Shaping a minibinder for thymidylate synthase

The target is thymidylate synthase from a Thermoplasmatales archaeon.

Target sequence: MDIVFIDAVDIPDAWFQVISNILDRGRRYKVQHGSFVGEDRIELDFAVIKIKYPYSEPYDLMLPQIPVSLGIPNPVANGYVEEYLPYLMTDHVKPNEEYTYGSRIVPQLQHFIDLLKNTPNTNQAVIQVAQPSDRKLQDPPCLRELGLKIVDGKLHMFPSFRSWCAYNGFPANLAGLAVLQKYIADEIGIDIGEMIATSKGLHIYGYAEEVTKIRCYWNKKDGK

Starting binder sequence: NSVRKFFKSEKDLEKFKAKLLEKIRKEENLDEKLKAIAENLANNVKTLDDLTELVDKYFGGAGDIDEKKIGIVLSKAYVEWIKEQQ

Computed backbone of the complex, before any changes:
């Protein structure tokens, strides 16, 4: 088991370190189940990602930006965080969706806000996103839970992901979750702290390998 | 943002669109409704600026599960094109 620990300043820094570690340390396999059967993956065995400053305004500052000269797109389009927030922070579910993260998170928010206000040293604050019946879904939620903890008067968040596309999902999900973390901190009346994300399934798909190499090896000749 | 690094002319755009349409039609993870949507998106690309917008929105992009499936097909086509230009 290769355990990857990443200590990052912000989400763009975390993203760069993650994709670099996937290229260097990832295991290759083909997807055999779910919505992406037949796709190749390069995946880390287990990752712990610490982000010192997860939240920034304007929101595009939380997203990795690819130098225009590289000719590859940004992993997340500018303005996307605003589009993603309804999926995460409202309980609306579209006709083609079985659930949203918000449909599971929103009903729990007030309870944990109150718990953290009344008992700041609690270790019981965990928003449960996954439920046991999800094992019957073709695509169970990738986000499993959100731990919350007050440390040194600041609200820390602990997202756990079972499966996580590093190229685009990682920065998009964490940027949205940083907005949620800021919202919860504001409702409690304290400052935002760090984000510590974990995954046993942080990967890129094989189709993203070439663009990932272009980004990581920009200053080196690829393949010599 | 700048697909122009890998597209030297409007002829390159037409070659890429043909490849993209073929990939969409063959994709097993797209149902017929999603294939129709993806084909319409590809056919609406008339300029390299249109292609830049499509790639910026869908390449590795977020969105609902259907948008992700379309994005994967676009990403495969775009990456294959990039490799051919090297």
């Amino acid at each position: 088991m290769d355990i990857v620990f990443i200590d990052a300043v912000d989400i763009p820094d975390a993203w760069f370190q993650v994709i670099s570690n996937i290229l260097d340390r990832g295991r290759r396999y083909k997807v055999q189940h779910g919505s992406f059967v037949g796709e190749d993956r390069i995946e880390l065995d287990f990752a712990v990602i610490k982000i010192k400053y997860p939240y920034s305004e304007p929101y595009d500052l939380m997203l990795p930006q690819i130098p225009v000269s590289l000719g590859i797109p940004n992993p997340v389009a500018n303005g996307y965080v605003e589009e993603y927030l309804p999926y995460l922070m409202t309980d609306h579910v579209k006709p083609n969706e079985e659930y949203t993260y918000g449909s599971r998170i929103v009903p729990q928010l007030q309870h944990f806000i109150d718990l953290l206000k009344n008992t700041p040293n609690t270790n019981q604050a965990v928003i449960q996103v996954a439920q046991p019946s999800d094992r019957k879904l073709q695509d169970p939620p990738c986000l499993r839970e959100l731990g919350l903890k007050i440390v040194d008067g600041k609200l820390h968040m602990f997202p756990s992901f079972r499966s996580w596309c590093a190229y685009n999902g990682f920065p998009a999900n964490l940027a949205g979750l940083a907005v949620l973390q800021k919202y919860i901190a504001d409702e409690i009346g304290i400052d935002i702290g760090e984000m510590i994300a974990t995954s046993k399934g942080l990967h890129i798909y094989g189709y993203a390998e070439e663009v990932t190499k272009i980004r990581c090896y920009w200053n080196k000749k690829d393949g010599k | 943002n700048s697909v122009r690094k890998f597209f030297k002319s409007e002829k390159d755009l037409e070659k890429f669109k043909a490849k993209l349409l073929e990939k969409i039609r063959k994709e097993e993870n797209l149902d017929e409704k999603l294939k129709a949507i993806a084909e319409n998106l590809a056919n609406n690309v008339k300029t390299l600026d249109d292609l830049t917008e499509l790639v910026d929105k869908y390449f590795g992009g977020a969105g609902d599960i259907d948008e992700k499936k379309i994005g994967i097909v676009l990403s495969k086509a775009y990456v294959e094109w990039i490799k051919e230009q090297q």

All structures and effects described here come from computational prediction, not from measurement.

Trial 1. What does Tyr78Leu do in the binder's fourth helix?

Result: The predicted effect is negative, so the starting sequence remains the working design. Tyr78 hydrogen bonds to the backbone of target Gly71, whereas leucine rests against target Pro73. Leucine has no hydroxyl, and the lost bond seems to outweigh the contacts gained here and elsewhere.

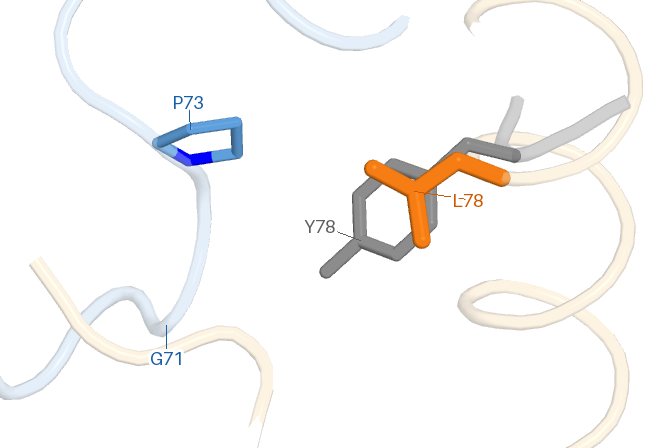
Tyr78Leu beside target Gly71 and Pro73, with the old side chain gray, the new one orange and target residues blue. The close-ups each come from a single predicted structure, whose polar contacts are dashed; the description keeps to bonds found in a majority of the models.

Trial 2. How does Val55Glu + Ile72Thr + Gln86Tyr fare?

Result: The predicted effect is strongly negative, and the swaps are dropped. Binder Val55 had touched target Pro73, and binder Ile72 had met target Phe36 and Tyr207, while Gln86 only grazed the surface. Making nonpolar contacts polar is a plausible cause, but the variant cannot be placed reliably, so its contacts are unknown.

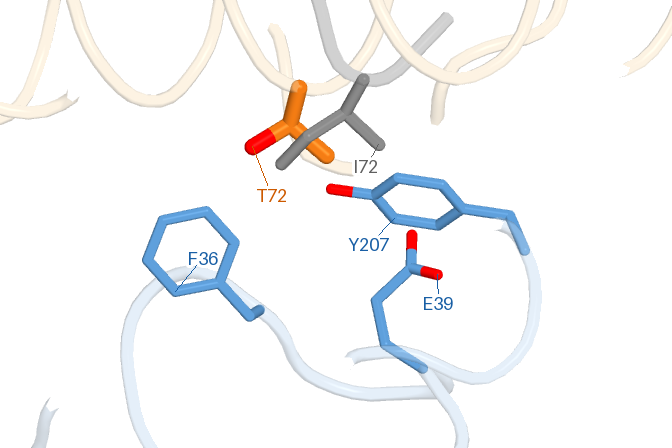
Binder Ile72Thr with target Phe36, Glu39 and Tyr207.

Trial 3. What happens with Ala62Leu, in the loop before the binder's fourth helix?

Result: The predicted effect is positive, and Leu62 joins the working design. Alanine reaches only target Tyr80, while leucine also meets Val76, Asn168 and Ala172, probably filling this largely nonpolar patch better. The backbone of binder Gly60 also gains a hydrogen bond to target Tyr207.

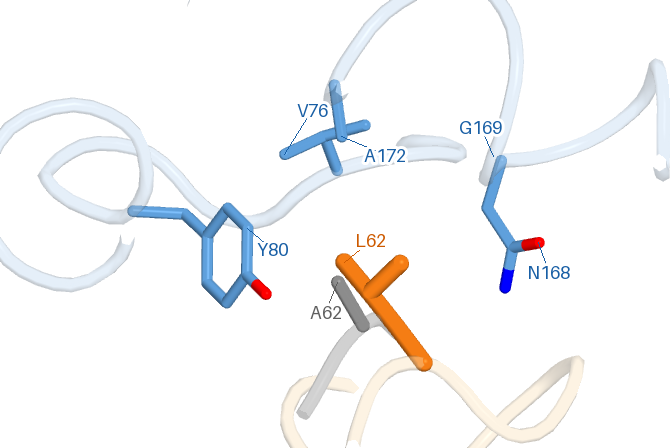
Ala62Leu among target Val76, Tyr80, Asn168 and Ala172.

Trial 4. What comes of Ser75Ala, in the binder's fourth helix?

Result: The predicted effect is neutral, and serine stays. Both small side chains lie against target Tyr207, suggesting that this contact needs no hydroxyl.

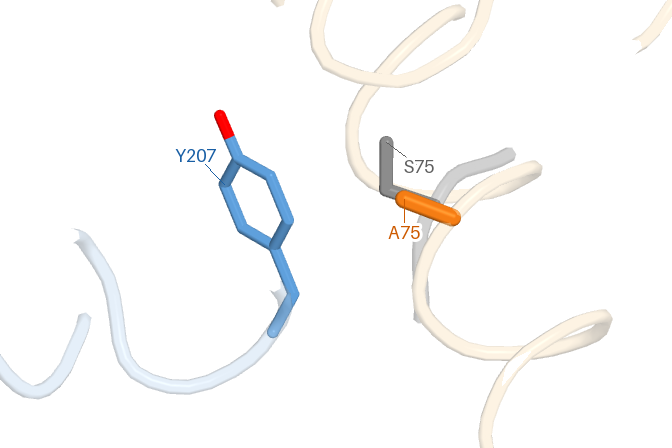
Ser75Ala next to target Tyr207.

Trial 5. How does the binder respond to Asn29Phe + Val79Met?

Result: The pair has a strongly negative predicted effect and is discarded. Asn29 hydrogen bonds from a loop to the backbone of target Val37, but phenylalanine merely brushes target Ser35. Methionine extends valine's contact with target Glu210 to Tyr207 and Val211, while binder Leu62 loses target Ala172. The lost bond, crowding at position 79, or both could be responsible.

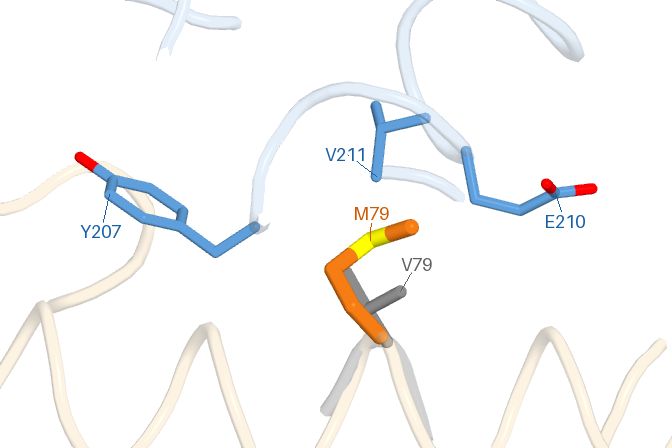
Val79Met with target Tyr207, Glu210 and Val211.

Trial 6. What follows from Glu27Ala + Ile82Val?

Result: The predicted effect is negative, and neither swap is kept. Alanine removes a negative charge near target Glu39, which ought to ease repulsion, but makes no lasting contact. Binder Ile82 skims target Ile72 and Ile214, and valine skims only the latter. These small changes do not clearly explain the outcome.

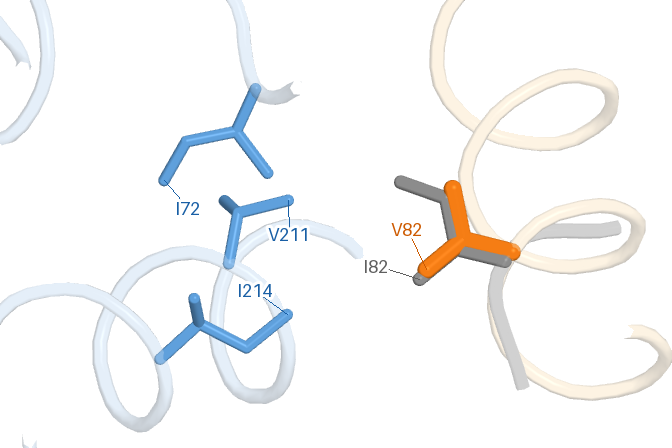
Ile82Val near target Ile72, Val211 and Ile214.

Trial 7. What does Ala42Ile + Lys76Glu do?

Result: With a negative predicted effect, this pair is set aside. Binder position 42, in the second helix, stays off the target. Lys76 forms a salt bridge with target Glu39, and glutamate turns that attraction into repulsion. This is the likelier cause, though neither swap is tested alone.

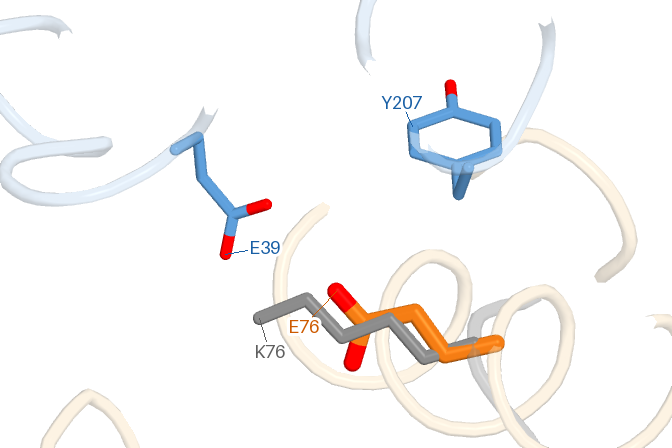
Lys76Glu with target Glu39 and Tyr207.

Trial 8. How does Gly60Leu + Leu62Ala + Val79Phe turn out?

Result: The predicted effect is negative, leaving the working design unchanged. Leu60 adds contacts with target Pro75 and Tyr167, and Phe79 trades target Glu210 for Tyr207, Ala208 and Val211. Ala62, however, retreats to target Tyr80 alone. Undoing trial 3 probably hurts, although the added bulk at the other positions may contribute.

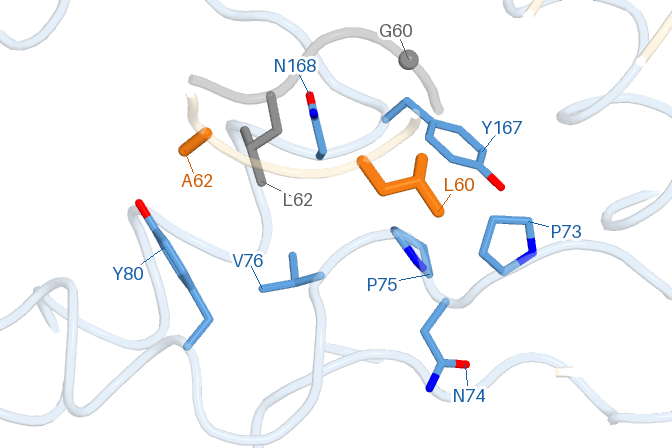
Gly60Leu + Leu62Ala near target Pro75, Tyr80, Tyr167 and Asn168, with the old binder overlaid on the new pose.

Trial 9. What happens when Lys68Asp reverses a charge in the binder's fourth helix?

Result: The predicted effect is neutral, so lysine remains. Either residue touches target Phe36 and neither forms a salt bridge with the target, which may be why charge matters little here.

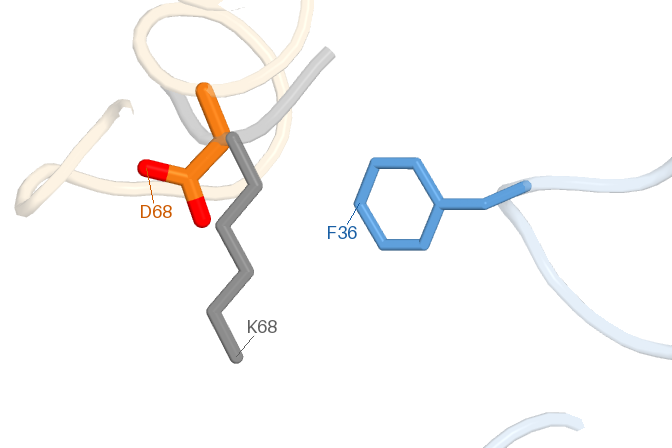
Lys68Asp beside target Phe36.

Trial 10. What does the binder loop swap Asn29Lys bring?

Result: Its predicted effect is neutral, and it is not adopted. Lysine preserves the hydrogen bond to the backbone of target Val37 and adds a salt bridge with target Glu39. Losses elsewhere, including the bond from binder Gly60 to target Tyr207, may offset that gain.

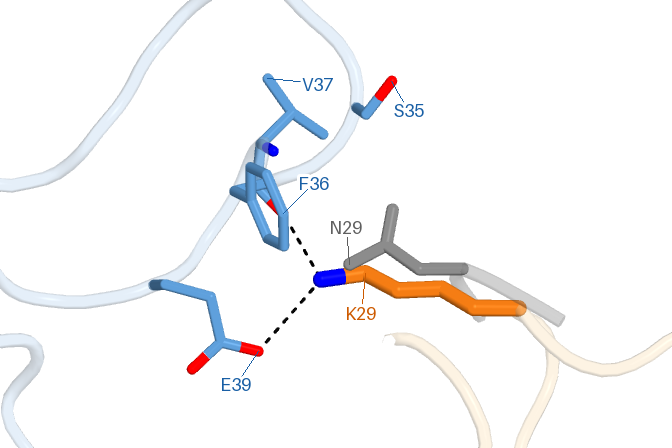
Asn29Lys with target Ser35, Phe36, Val37 and Glu39.

Trial 11. How does Ala36Leu + Ile37Leu + Tyr58Lys fare, in the binder's second and third helices?

Result: The predicted effect is positive, and all three swaps enter the working design. None of these positions holds a stable contact with the target before or after, and some interface hydrogen bonds disappear, including that of binder Asn29. The contacts do not explain the gain, which might arise within the binder's own fold.

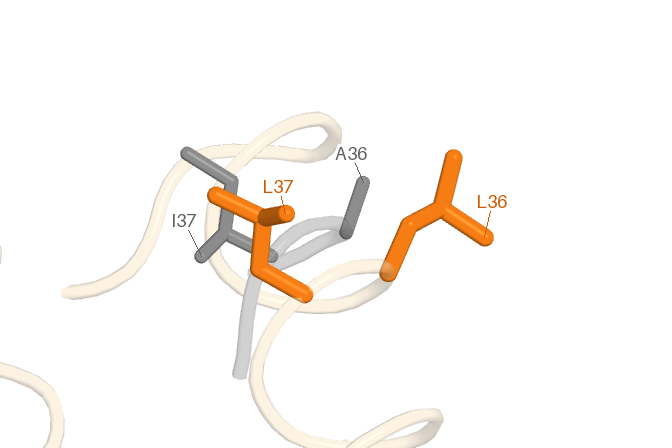
Ala36Leu + Ile37Leu, with no target residue near enough to draw.

Trial 12. What comes of Phe59Leu, in the loop after the binder's third helix?

Result: Here the predicted effect is strongly negative, and phenylalanine stays. Its ring spans target Pro73, Tyr167 and Val211, whereas leucine reaches only Pro73. This hydrophobic site appears to need the broader aromatic side chain, and hydrogen bonds regained elsewhere do not compensate.

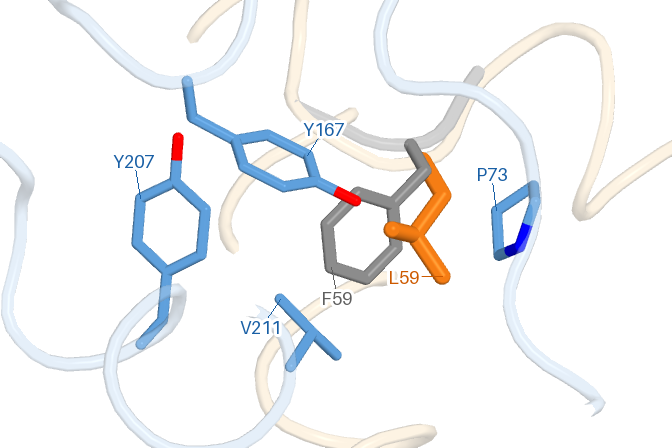
Phe59Leu among target Pro73, Tyr167, Tyr207 and Val211.

Trial 13. What does Lys68Asp do in the current working design?

Result: Again the predicted effect is neutral, and the swap is left out. The contact with target Phe36 persists. Binder Arg4 picks up target Ile66 and Val68 while binder Lys5 loses target Leu70, with no evident net benefit.

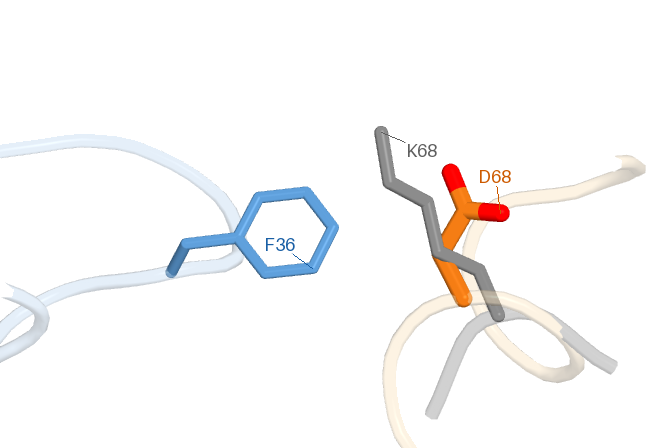
Lys68Asp and target Phe36.

Trial 14. How does the binder respond to Phe6Met + Ile65Gln + Gln86Asn?

Result: The set is dropped, as its predicted effect is negative. Binder position 6 shifts from target Gly71 to Pro73. Ile65 lies against target Phe36, but polar glutamine only grazes target Ser35 and Asp139. At the binder's end, the shorter Asn86 loses a hydrogen bond to target Glu210. Any of these could contribute.

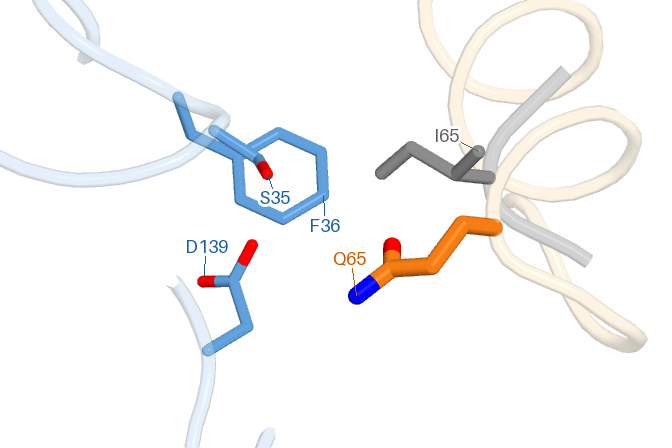
Ile65Gln near target Ser35, Phe36 and Asp139.

Trial 15. What happens with the binder loop swap Leu62Tyr?

Result: The predicted effect is neutral, and leucine is retained. Tyrosine still meets target Val76, Tyr80 and Asn168, exchanging Ala172 for a hydrogen bond to the backbone of target Ala77. Either large side chain seems to cover this patch adequately.

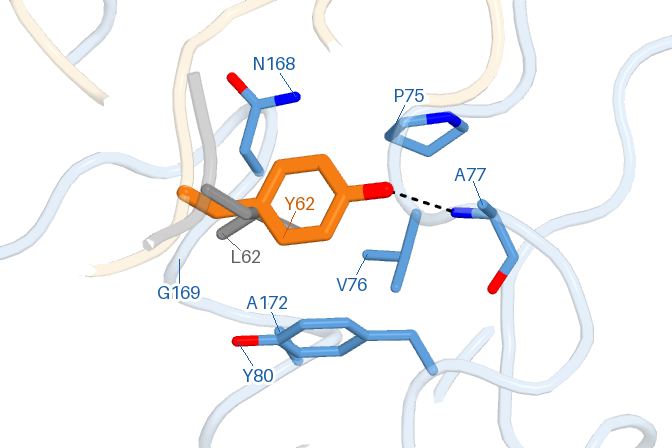
Leu62Tyr among target Val76, Ala77, Tyr80, Asn168 and Ala172.

Trial 16. What follows from Lys5Thr, near the start of the binder?

Result: A neutral predicted effect leaves Lys5 in place. Lysine rests on target Leu70, while threonine hardly reaches target Gly71. Binder Arg4 gains hydrogen bonds to the backbones of target Ile66 and Ile72, perhaps making up the difference.

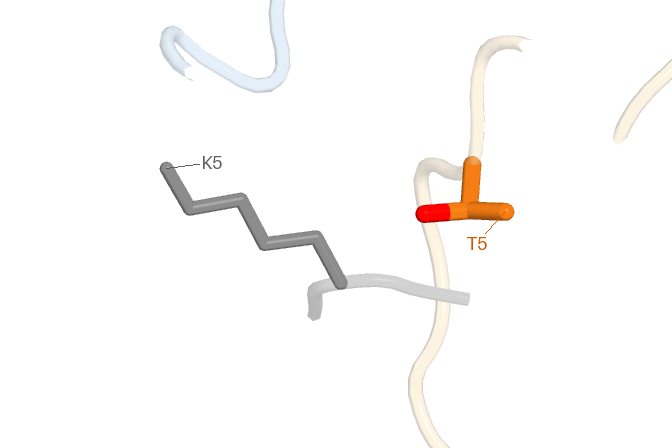
Lys5Thr, with the old binder overlaid on the new pose and no target residue near enough to draw.

Trial 17. How does Asn1Met + Ser75Ala turn out?

Result: The predicted effect is positive, and both swaps are kept. Met1 gives up a faint contact with target Val68, and Ala75 meets target Tyr207 as serine did. Elsewhere, binder Asn29 and Gly61 gain hydrogen bonds to target Val37 and Asn168, respectively, hinting at a subtle change in fit. Ser75Ala alone was neutral in an earlier working design, so neither swap can take sole credit.

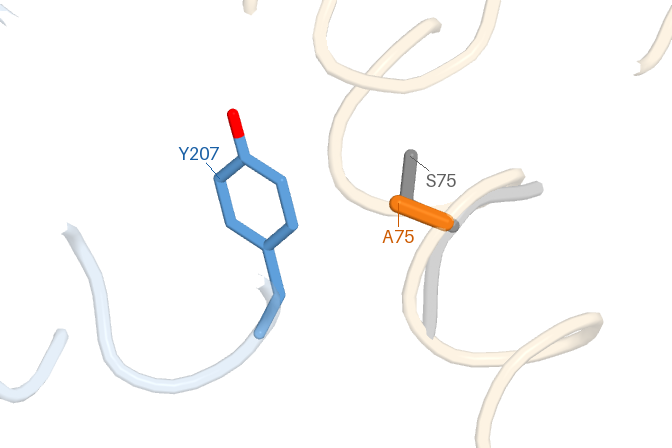
Ser75Ala beside target Tyr207.

The best design overall carries Asn1Met + Ala36Leu + Ile37Leu + Tyr58Lys + Ala62Leu + Ser75Ala. Relative to the start, the predicted effect is strongly positive, and the interface is modelled with confidence.

Final binder sequence: MSVRKFFKSEKDLEKFKAKLLEKIRKEENLDEKLKLLAENLANNVKTLDDLTELVDKKFGGLGDIDEKKIGIVLAKAYVEWIKEQQ

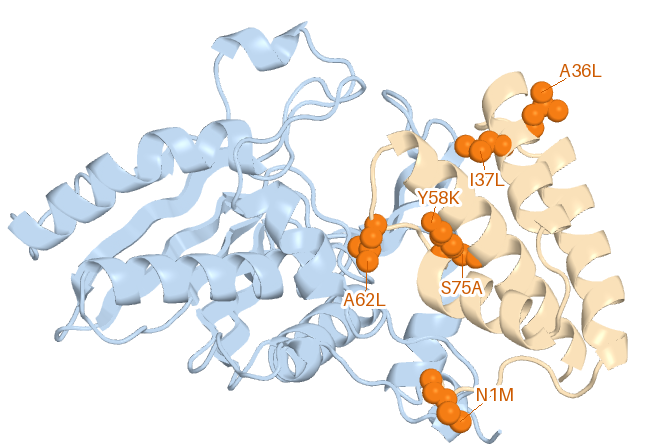
The whole final complex, with the target pale blue, the binder pale orange and side chains that differ from the start as orange spheres.

Against this target, the predictions favor a binder loop with an aromatic ring at position 59, facing target Pro73, Tyr167 and Val211, and leucine or tyrosine at 62, covering target Val76 and Tyr80. That loop's backbone hydrogen bonds to target Asn168. In the fourth helix, they favor Tyr78 for its bond to target Gly71 and accept a small residue at 75 against target Tyr207. Combined swaps suggest, less firmly, keeping binder positions 55, 65 and 72 nonpolar for target Pro73, Phe36 and Tyr207, and position 76 positive for target Glu39.

The predictions argue against shrinking binder residues 59 or 62 or replacing Tyr78 with leucine. Bulk at 79 and an acid at 76 also deserve caution, though both appear only alongside other swaps. Binder positions 5 and 68 tolerate the changes tried, and positions away from the interface are worth exploring too.